Design review of a minibinder against D-alanine--poly(phosphoribitol) ligase subunit 2

The starting design is an 80-residue minibinder that lays its first and third helices against D-alanine--poly(phosphoribitol) ligase subunit 2 from Pseudomonadota. All structures here are models, so every effect on binding is computed rather than measured.

Target sequence: MTDTKAQLRNYIQDNFIMGAAAAKFSDADSFMEHAILDSTGFLELITYLEESFGIAVGDEEMIPENLDSIDNLVAFIGRKRAA

Starting design: SRFRGALRRMRKALERILREDEARAGRKRLPVSPADRRELARIDAEMEREASSPEDLRALERWGLWMEDFIEVIDRRAAQ

Predicted starting complex, target first:
Amino acid sequence: MTDTKAQLRNYIQDNFIMGAAAAKFSDADSFMEHAILDSTGFLELITYLEESFGIAVGDEEMIPENLDSIDNLVAFIGRKRAA
Amino acid sequence: SRFRGALRRMRKALERILREDEARAGRKRLPVSPADRRELARIDAEMEREASSPEDLRALERWGLWMEDFIEVIDRRAAQ
């Protein structure tokens, strides 16, 4: 089941991407390169992940390189849930 | 380590400031206060003093840029 990926797409689209740009944004696209998230956006995303997926995001894990695309987020959530 | 402790304090400070900004949604938003700017600067300076490993130095750079961007975003929201 890819409910996680669909849920993440919806969250990102609803909170950070609008209109036709949403139609062109792929799961592998960098949030930073596409100016989808800034520093406050990443903090909001972390809060959302912790609340919605029941995970704890460590201070050293809270970096754009771990969280910078939908694909990266899915992999990260998978790792945290398996721990 | 003292570096990781400072990093934790930086994260907590940014999260508090963001929550305060979000609590003002629907009212007049405020820029990052002078007191908060000083607190962030003190934590950043502590991170600089305590960074020792290559990993610490990379984190110091990333969090410094993140802190600067964060302040700019909050200030920009207050100006809109």
């Amino acid at each position: 089941m890819t409910d996680t990926k669909a849920q993440l797409r919806n969250y990102i689209q609803d909170n950070f991407i609008m209109g036709a740009a949403a139609a062109k944004f792929s799961d592998a696209d960098s949030f930073m390169e596409h100016a989808i998230l800034d520093s406050t956006g990443f903090l909001e995303l972390i809060t959302y992940l912790e609340e919605s997926f029941g995970i704890a995001v460590g201070d050293e894990e809270m970096i754009p390189e771990n969280l910078d695309s939908i694909d990266n987020l899915v992999a990260f959530i998978g790792r945290k849930r398996a721990a | 380590s003292r570096f990781r402790g400072a990093l934790r304090r930086m994260r907590k400070a940014l999260e508090r400031i963001l929550r305060e900004d979000e609590a003002r949604a629907g009212r007049k938003r405020l820029p990052v206060s002078p007191a908060d700017r000083r607190e962030l600067a003190r934590i950043d300076a502590e991170m600089e003093r305590e960074a020792s490993s290559p990993e610490d130095l990379r984190a110091l750079e990333r969090w410094g840029l993140w802190m600067e961007d964060f302040i700019e975003v909050i200030d920009r929201r207050a100006a809109q």

On binder helix 1, Arg4, Leu7 and Arg11 face an acidic patch formed by target Glu50, Asp59 and Glu60. Further along, Leu18 rests on target Thr40 and Leu43, and Glu22 lies near the like-charged target Glu44. On helix 3, Trp63, Trp66 and Phe70 together cover target Phe42, Leu43 and Met62, while Asp69, Val73, Ile74 and Arg77 line the target from Asp38 to Thr40. Each candidate is made from, and compared with, the best design so far, called the parent.

1. W66L with D69S is predicted to weaken binding sharply. In the parent, Trp66 lies against target Ser39, Phe42, Leu43 and Met62, and Asp69 hydrogen-bonds to the side chain and backbone of Ser39. The candidate cannot be placed reliably, so its contacts are unknown. Both helix 3 side chains shrink, which may cost nonpolar coverage and hydrogen bonding, but their effects cannot be separated.

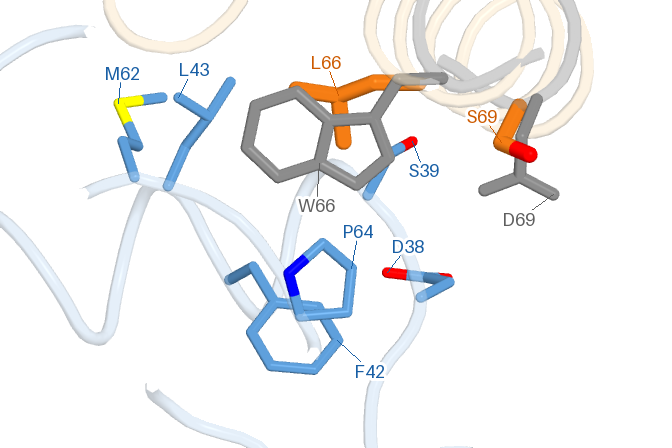
W66L and D69S laid onto the parent's pose, with old side chains gray, new ones orange, and target residues including Ser39, Phe42, Leu43 and Met62 blue. These views use one predicted model apiece and draw its polar contacts as dashes; the description keeps to bonds found in a majority of the models.

2. R11H with L18R is strongly disfavored by the calculation. The parent's Arg11 forms salt bridges with target Glu50 and Asp59 and a hydrogen bond to the Val57 backbone, while its Leu18 covers target Thr40 and Leu43. No dependable pose emerges for the candidate. Histidine probably lacks the reach and charge of arginine, and the second mutation would bring a charge to a largely nonpolar contact. Either could be responsible.

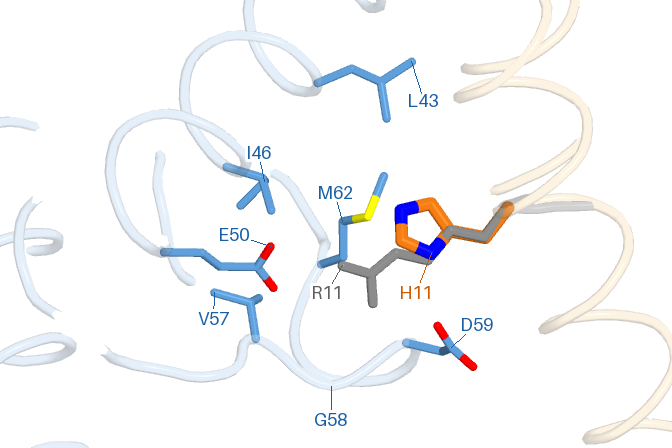
R11H laid onto the parent's pose, near target Glu50, Val57, Asp59 and Met62.

3. With D69V, computed binding goes down. Valine has no side-chain oxygen to accept the hydrogen bonds that Asp69 receives from target Ser39, and its branched shape is a modest fit for a helix. The lost polar pairing is a likely cause, although the model leaves this candidate's placement uncertain.

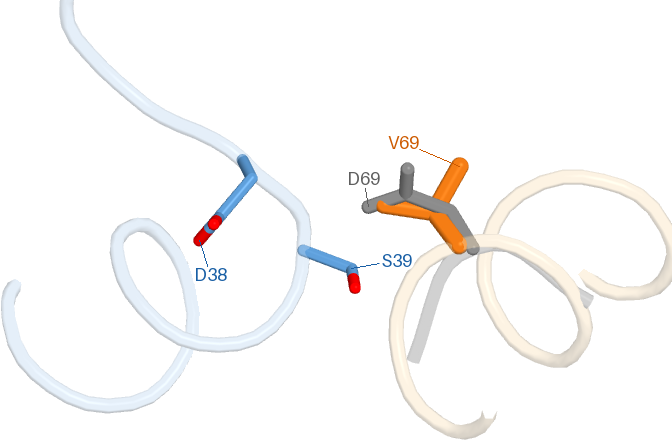
D69V laid onto the parent's pose, beside target Asp38 and Ser39.

4. L7F with L14K is predicted to destabilize the complex. On helix 1 of the parent, Leu7 rests against target Asp59 and Leu14 only grazes target Leu43. Phenylalanine might crowd the Asp59 region, or lysine might be poorly tolerated near a nonpolar surface. With paired mutations and no trustworthy pose, the cause stays open.

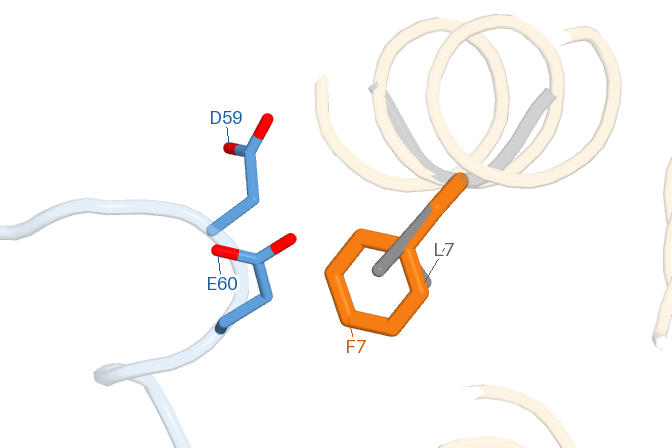
L7F laid onto the parent's pose, beside target Asp59 and Glu60.

5. A59L is predicted to strengthen binding greatly. Binder Ala59, on helix 3, has no consistent contact with the target, whereas leucine reaches target Glu60. The longer side chain plausibly fills a gap against the nonpolar stem of the glutamate. Elsewhere, binder Phe70 trades a backbone hydrogen bond to target Ser39 for packing against that residue. A59L is carried forward into the new parent.

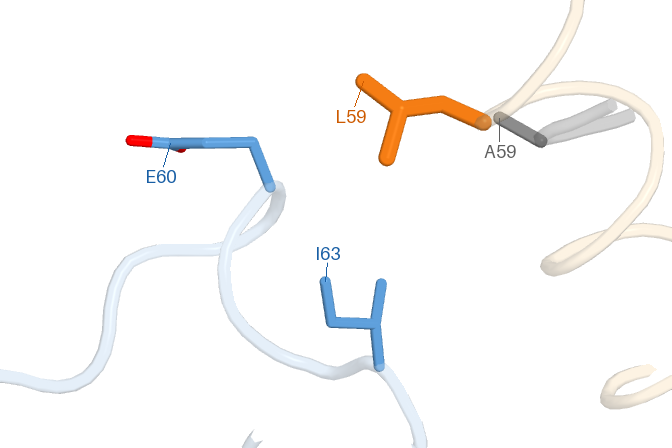
A59L with target Glu60 and Ile63.

6. R11N sends computed binding steeply down. In this parent, Arg11 still bridges target Glu50 and Asp59, bonds to the Val57 backbone and leans on Met62. Asparagine is short and neutral, so it is unlikely to span these partners, and the candidate finds no reliable pose. As a lone mutation, it ties the loss to binder position 11.

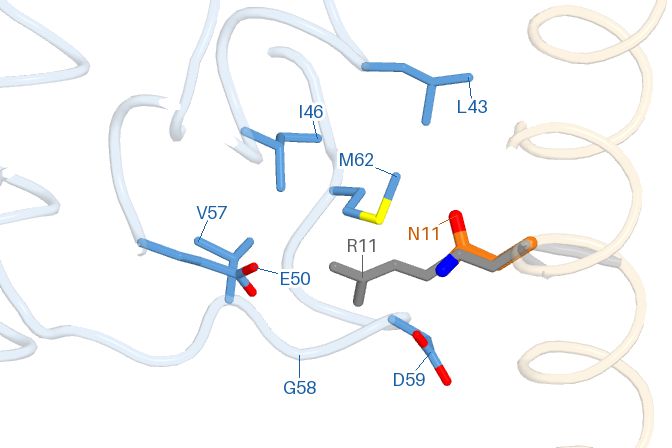
R11N laid onto the parent's pose, near target Glu50, Val57, Asp59 and Met62.

7. D69L is heavily disfavored by the calculation. The parent's Asp69 sits against target Ser39 and hydrogen-bonds to it, while the leucine candidate cannot be positioned with confidence. Leucine suits a helix well and resembles aspartate in shape, which suggests that the missing carboxylate matters more here than helix preference.

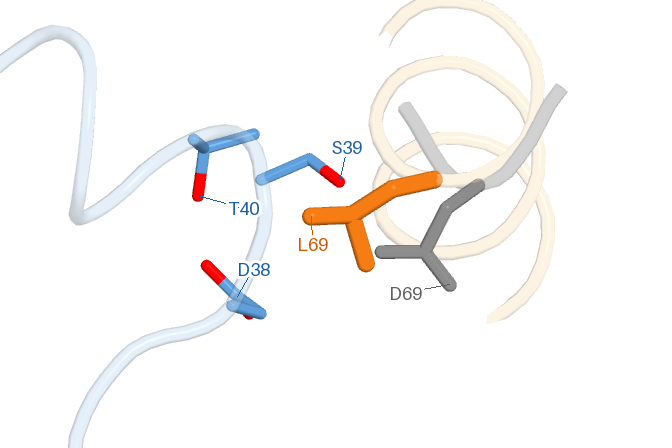
D69L laid onto the parent's pose, beside target Asp38, Ser39 and Thr40.

8. R11H, now on its own, is predicted to weaken binding severely. Again the model offers no settled pose. Histidine is mostly uncharged at neutral pH and probably cannot replace the salt bridges from Arg11 to target Glu50 and Asp59. This mutation could therefore account for the loss in candidate 2, though the effect of L18R alone remains unknown.

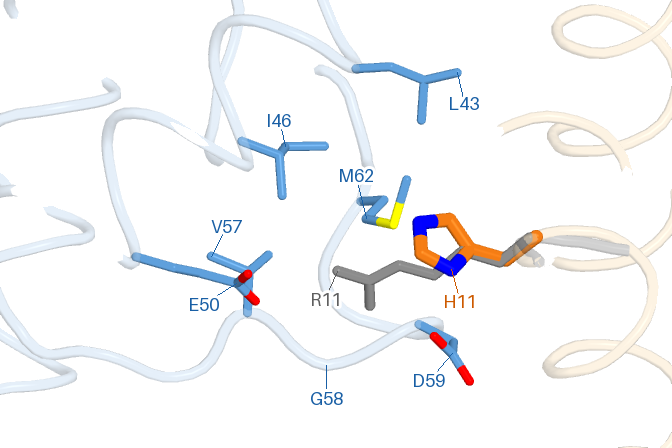
R11H laid onto the parent's pose, with target Ile46, Glu50, Val57 and Asp59 among the residues drawn.

9. The calculation disfavors W63I. In the parent, Trp63 on helix 3 packs against target Asp59 and Met62 and hydrogen-bonds to the Asp59 backbone. Isoleucine keeps only a glancing contact with Met62. It has neither the broad ring nor the ring NH of tryptophan, so both reach and hydrogen bonding may contribute to the drop.

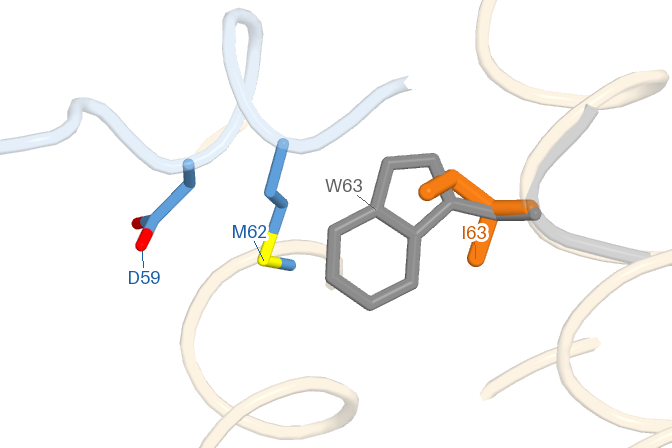
W63I with target Asp59 and Met62.

10. D69P is predicted to destabilize the complex greatly. Proline cannot reproduce the hydrogen bond from Asp69 to target Ser39 and may also kink helix 3, though there is no dependable pose to inspect. Valine, leucine and proline all lose ground here, and the simplest shared explanation is the absence of the aspartate's hydrogen-bond acceptors.

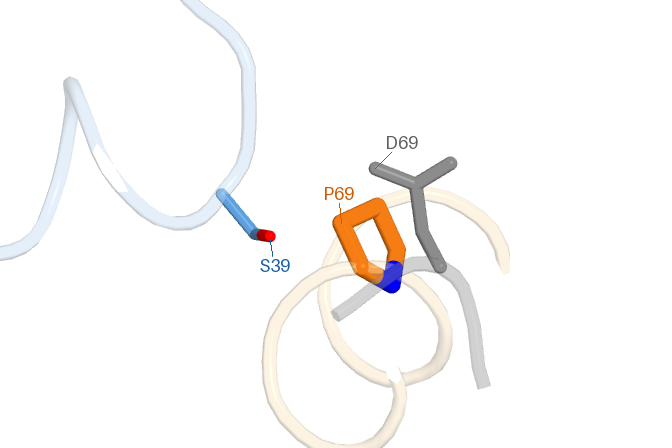
D69P with target Ser39.

11. With R58Y, computed binding goes up. Arg58 on helix 3 makes no lasting contact, but tyrosine lies against target Ile63 and Glu65 and hydrogen-bonds to Glu65. A ring tipped with a hydroxyl seems well matched to this mixed nonpolar and acidic edge. Binder Arg62 loses its salt bridge to target Glu65, while binder Phe70 regains its backbone hydrogen bond to target Ser39. The parent now carries R58Y and A59L.

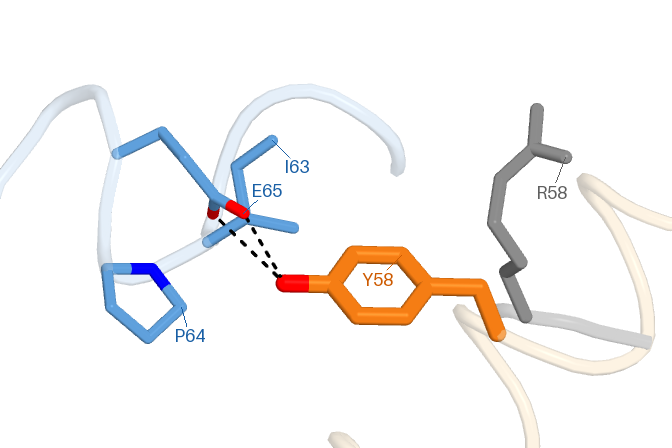
R58Y with target Ile63, Pro64 and Glu65.

12. I74N is predicted to weaken binding by a wide margin. Both isoleucine and asparagine merely brush target Thr40, so the direct contact does not explain the result. Nearby, binder Val73 and Arg77 stop packing against Thr40, although Arg77 gains a salt bridge to target Asp38. Ile74 may help hold this end of helix 3 in place, a role that a polar side chain would fill poorly.

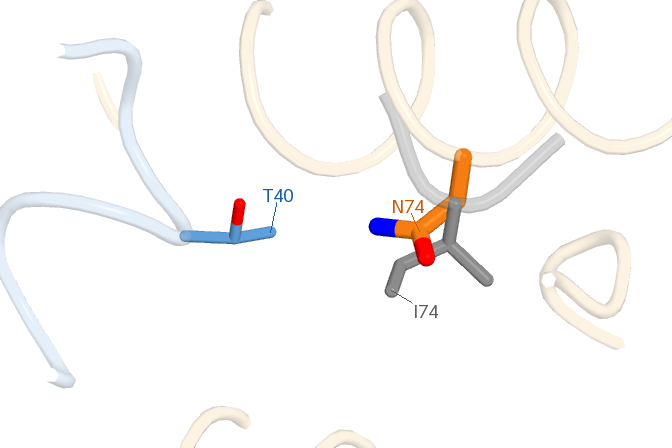
I74N with target Thr40.

13. E22N leaves computed binding about the same. The mutation removes a negative charge from helix 1 near target Glu44, which asparagine touches only lightly. Meanwhile, binder Trp66 loses its hydrogen bond to the target Ser39 backbone and its packing against Ser39 and Leu43. Any relief of repulsion may be small or offset by those losses. The parent keeps Glu22.

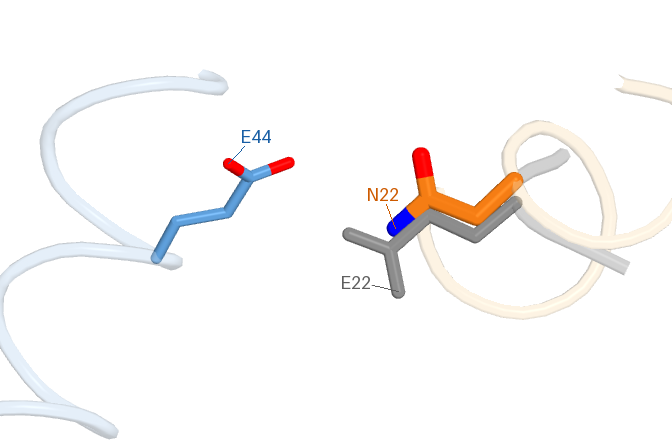
E22N with target Glu44.

14. R8G is essentially neutral in the calculation. The parent's Arg8, on helix 1, packs against target Asp59 and forms a salt bridge with it, whereas glycine hardly makes contact. That bridge appears dispensable, perhaps because binder Arg11 already pairs with the same aspartate. The mutation is not carried forward.

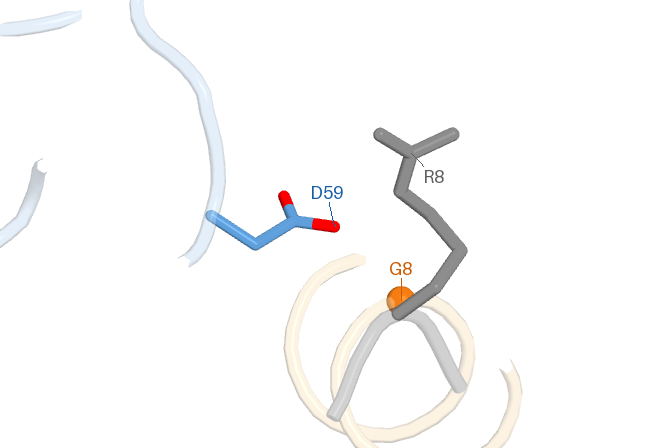
R8G with target Asp59.

15. R8L with E22D lowers computed binding sharply. Leucine gives up the salt bridge to target Asp59 for a faint contact, and the shorter aspartate has no regular target partner, where Glu22 lies near target Glu44. These contacts do not explain so large a loss, since R8G and E22N are each tolerated. The cause could lie with either new side chain or with the combination.

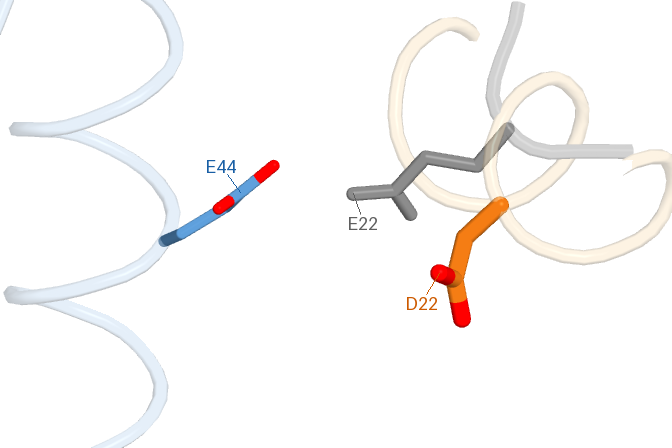
E22D with target Glu44.

16. R62I with W66F is predicted to stabilize the complex. On helix 3, Arg62 only skims target Met32 and Pro64, whereas isoleucine packs against the Pro64 ring. Phenylalanine keeps the contacts of Trp66 with target Ser39 and Leu43 and adds Phe42, but gives up Met62 and the hydrogen bond to the Ser39 backbone. Binder Trp63 also stops packing against target Asp59. A closer nonpolar fit may outweigh these losses, though neither mutation can be credited alone. Both are kept.

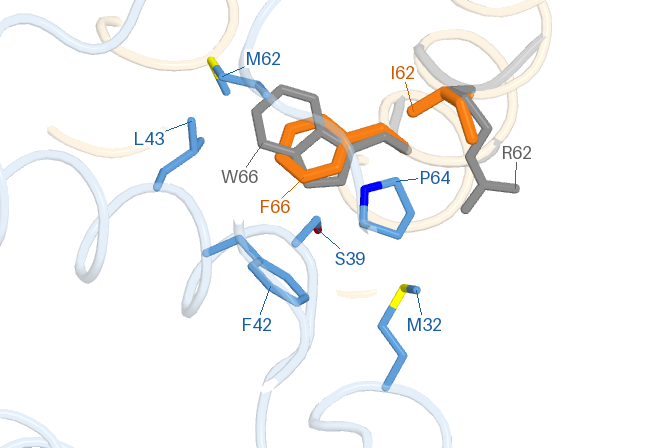
W66F and R62I with target Met32, Ser39, Phe42, Leu43, Met62 and Pro64.

The best design overall is candidate 16, which combines R58Y, A59L, R62I and W66F. It has a confidently modeled interface and is predicted to bind far more strongly than the starting design.

Final design: SRFRGALRRMRKALERILREDEARAGRKRLPVSPADRRELARIDAEMEREASSPEDLYLLEIWGLFMEDFIEVIDRRAAQ

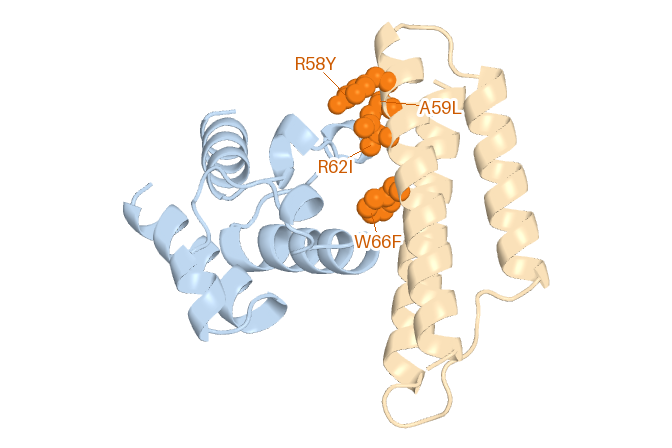
The whole final complex, with the target pale blue, the binder pale orange, and side chains that differ from the start as orange spheres.

Against this target, the predictions favor two polar anchors with nonpolar packing between them. Binder position 11 calls for the length and charge of arginine, facing target Glu50, Asp59 and the Val57 backbone. Position 69 calls for aspartate to hydrogen-bond with target Ser39. Between these anchors, the favored design sets aromatic rings at binder positions 63, 66 and 70 over target Met62, Phe42 and Leu43. Tryptophan is preferred to isoleucine at 63, and phenylalanine serves at 66 when paired with isoleucine at 62.

The predictions also favor extending helix 3's contact along target residues 60 to 65, with binder Leu59 on Glu60, Tyr58 on Ile63 and Glu65, and, as part of that pair, Ile62 on Pro64. They disfavor shorter, neutral residues at binder position 11, nonpolar residues or proline at 69, and asparagine in place of Ile74, despite its slight direct contact. The charges at binder positions 8 and 22 can each be removed with little computed effect, but R8L with E22D is a combination to avoid.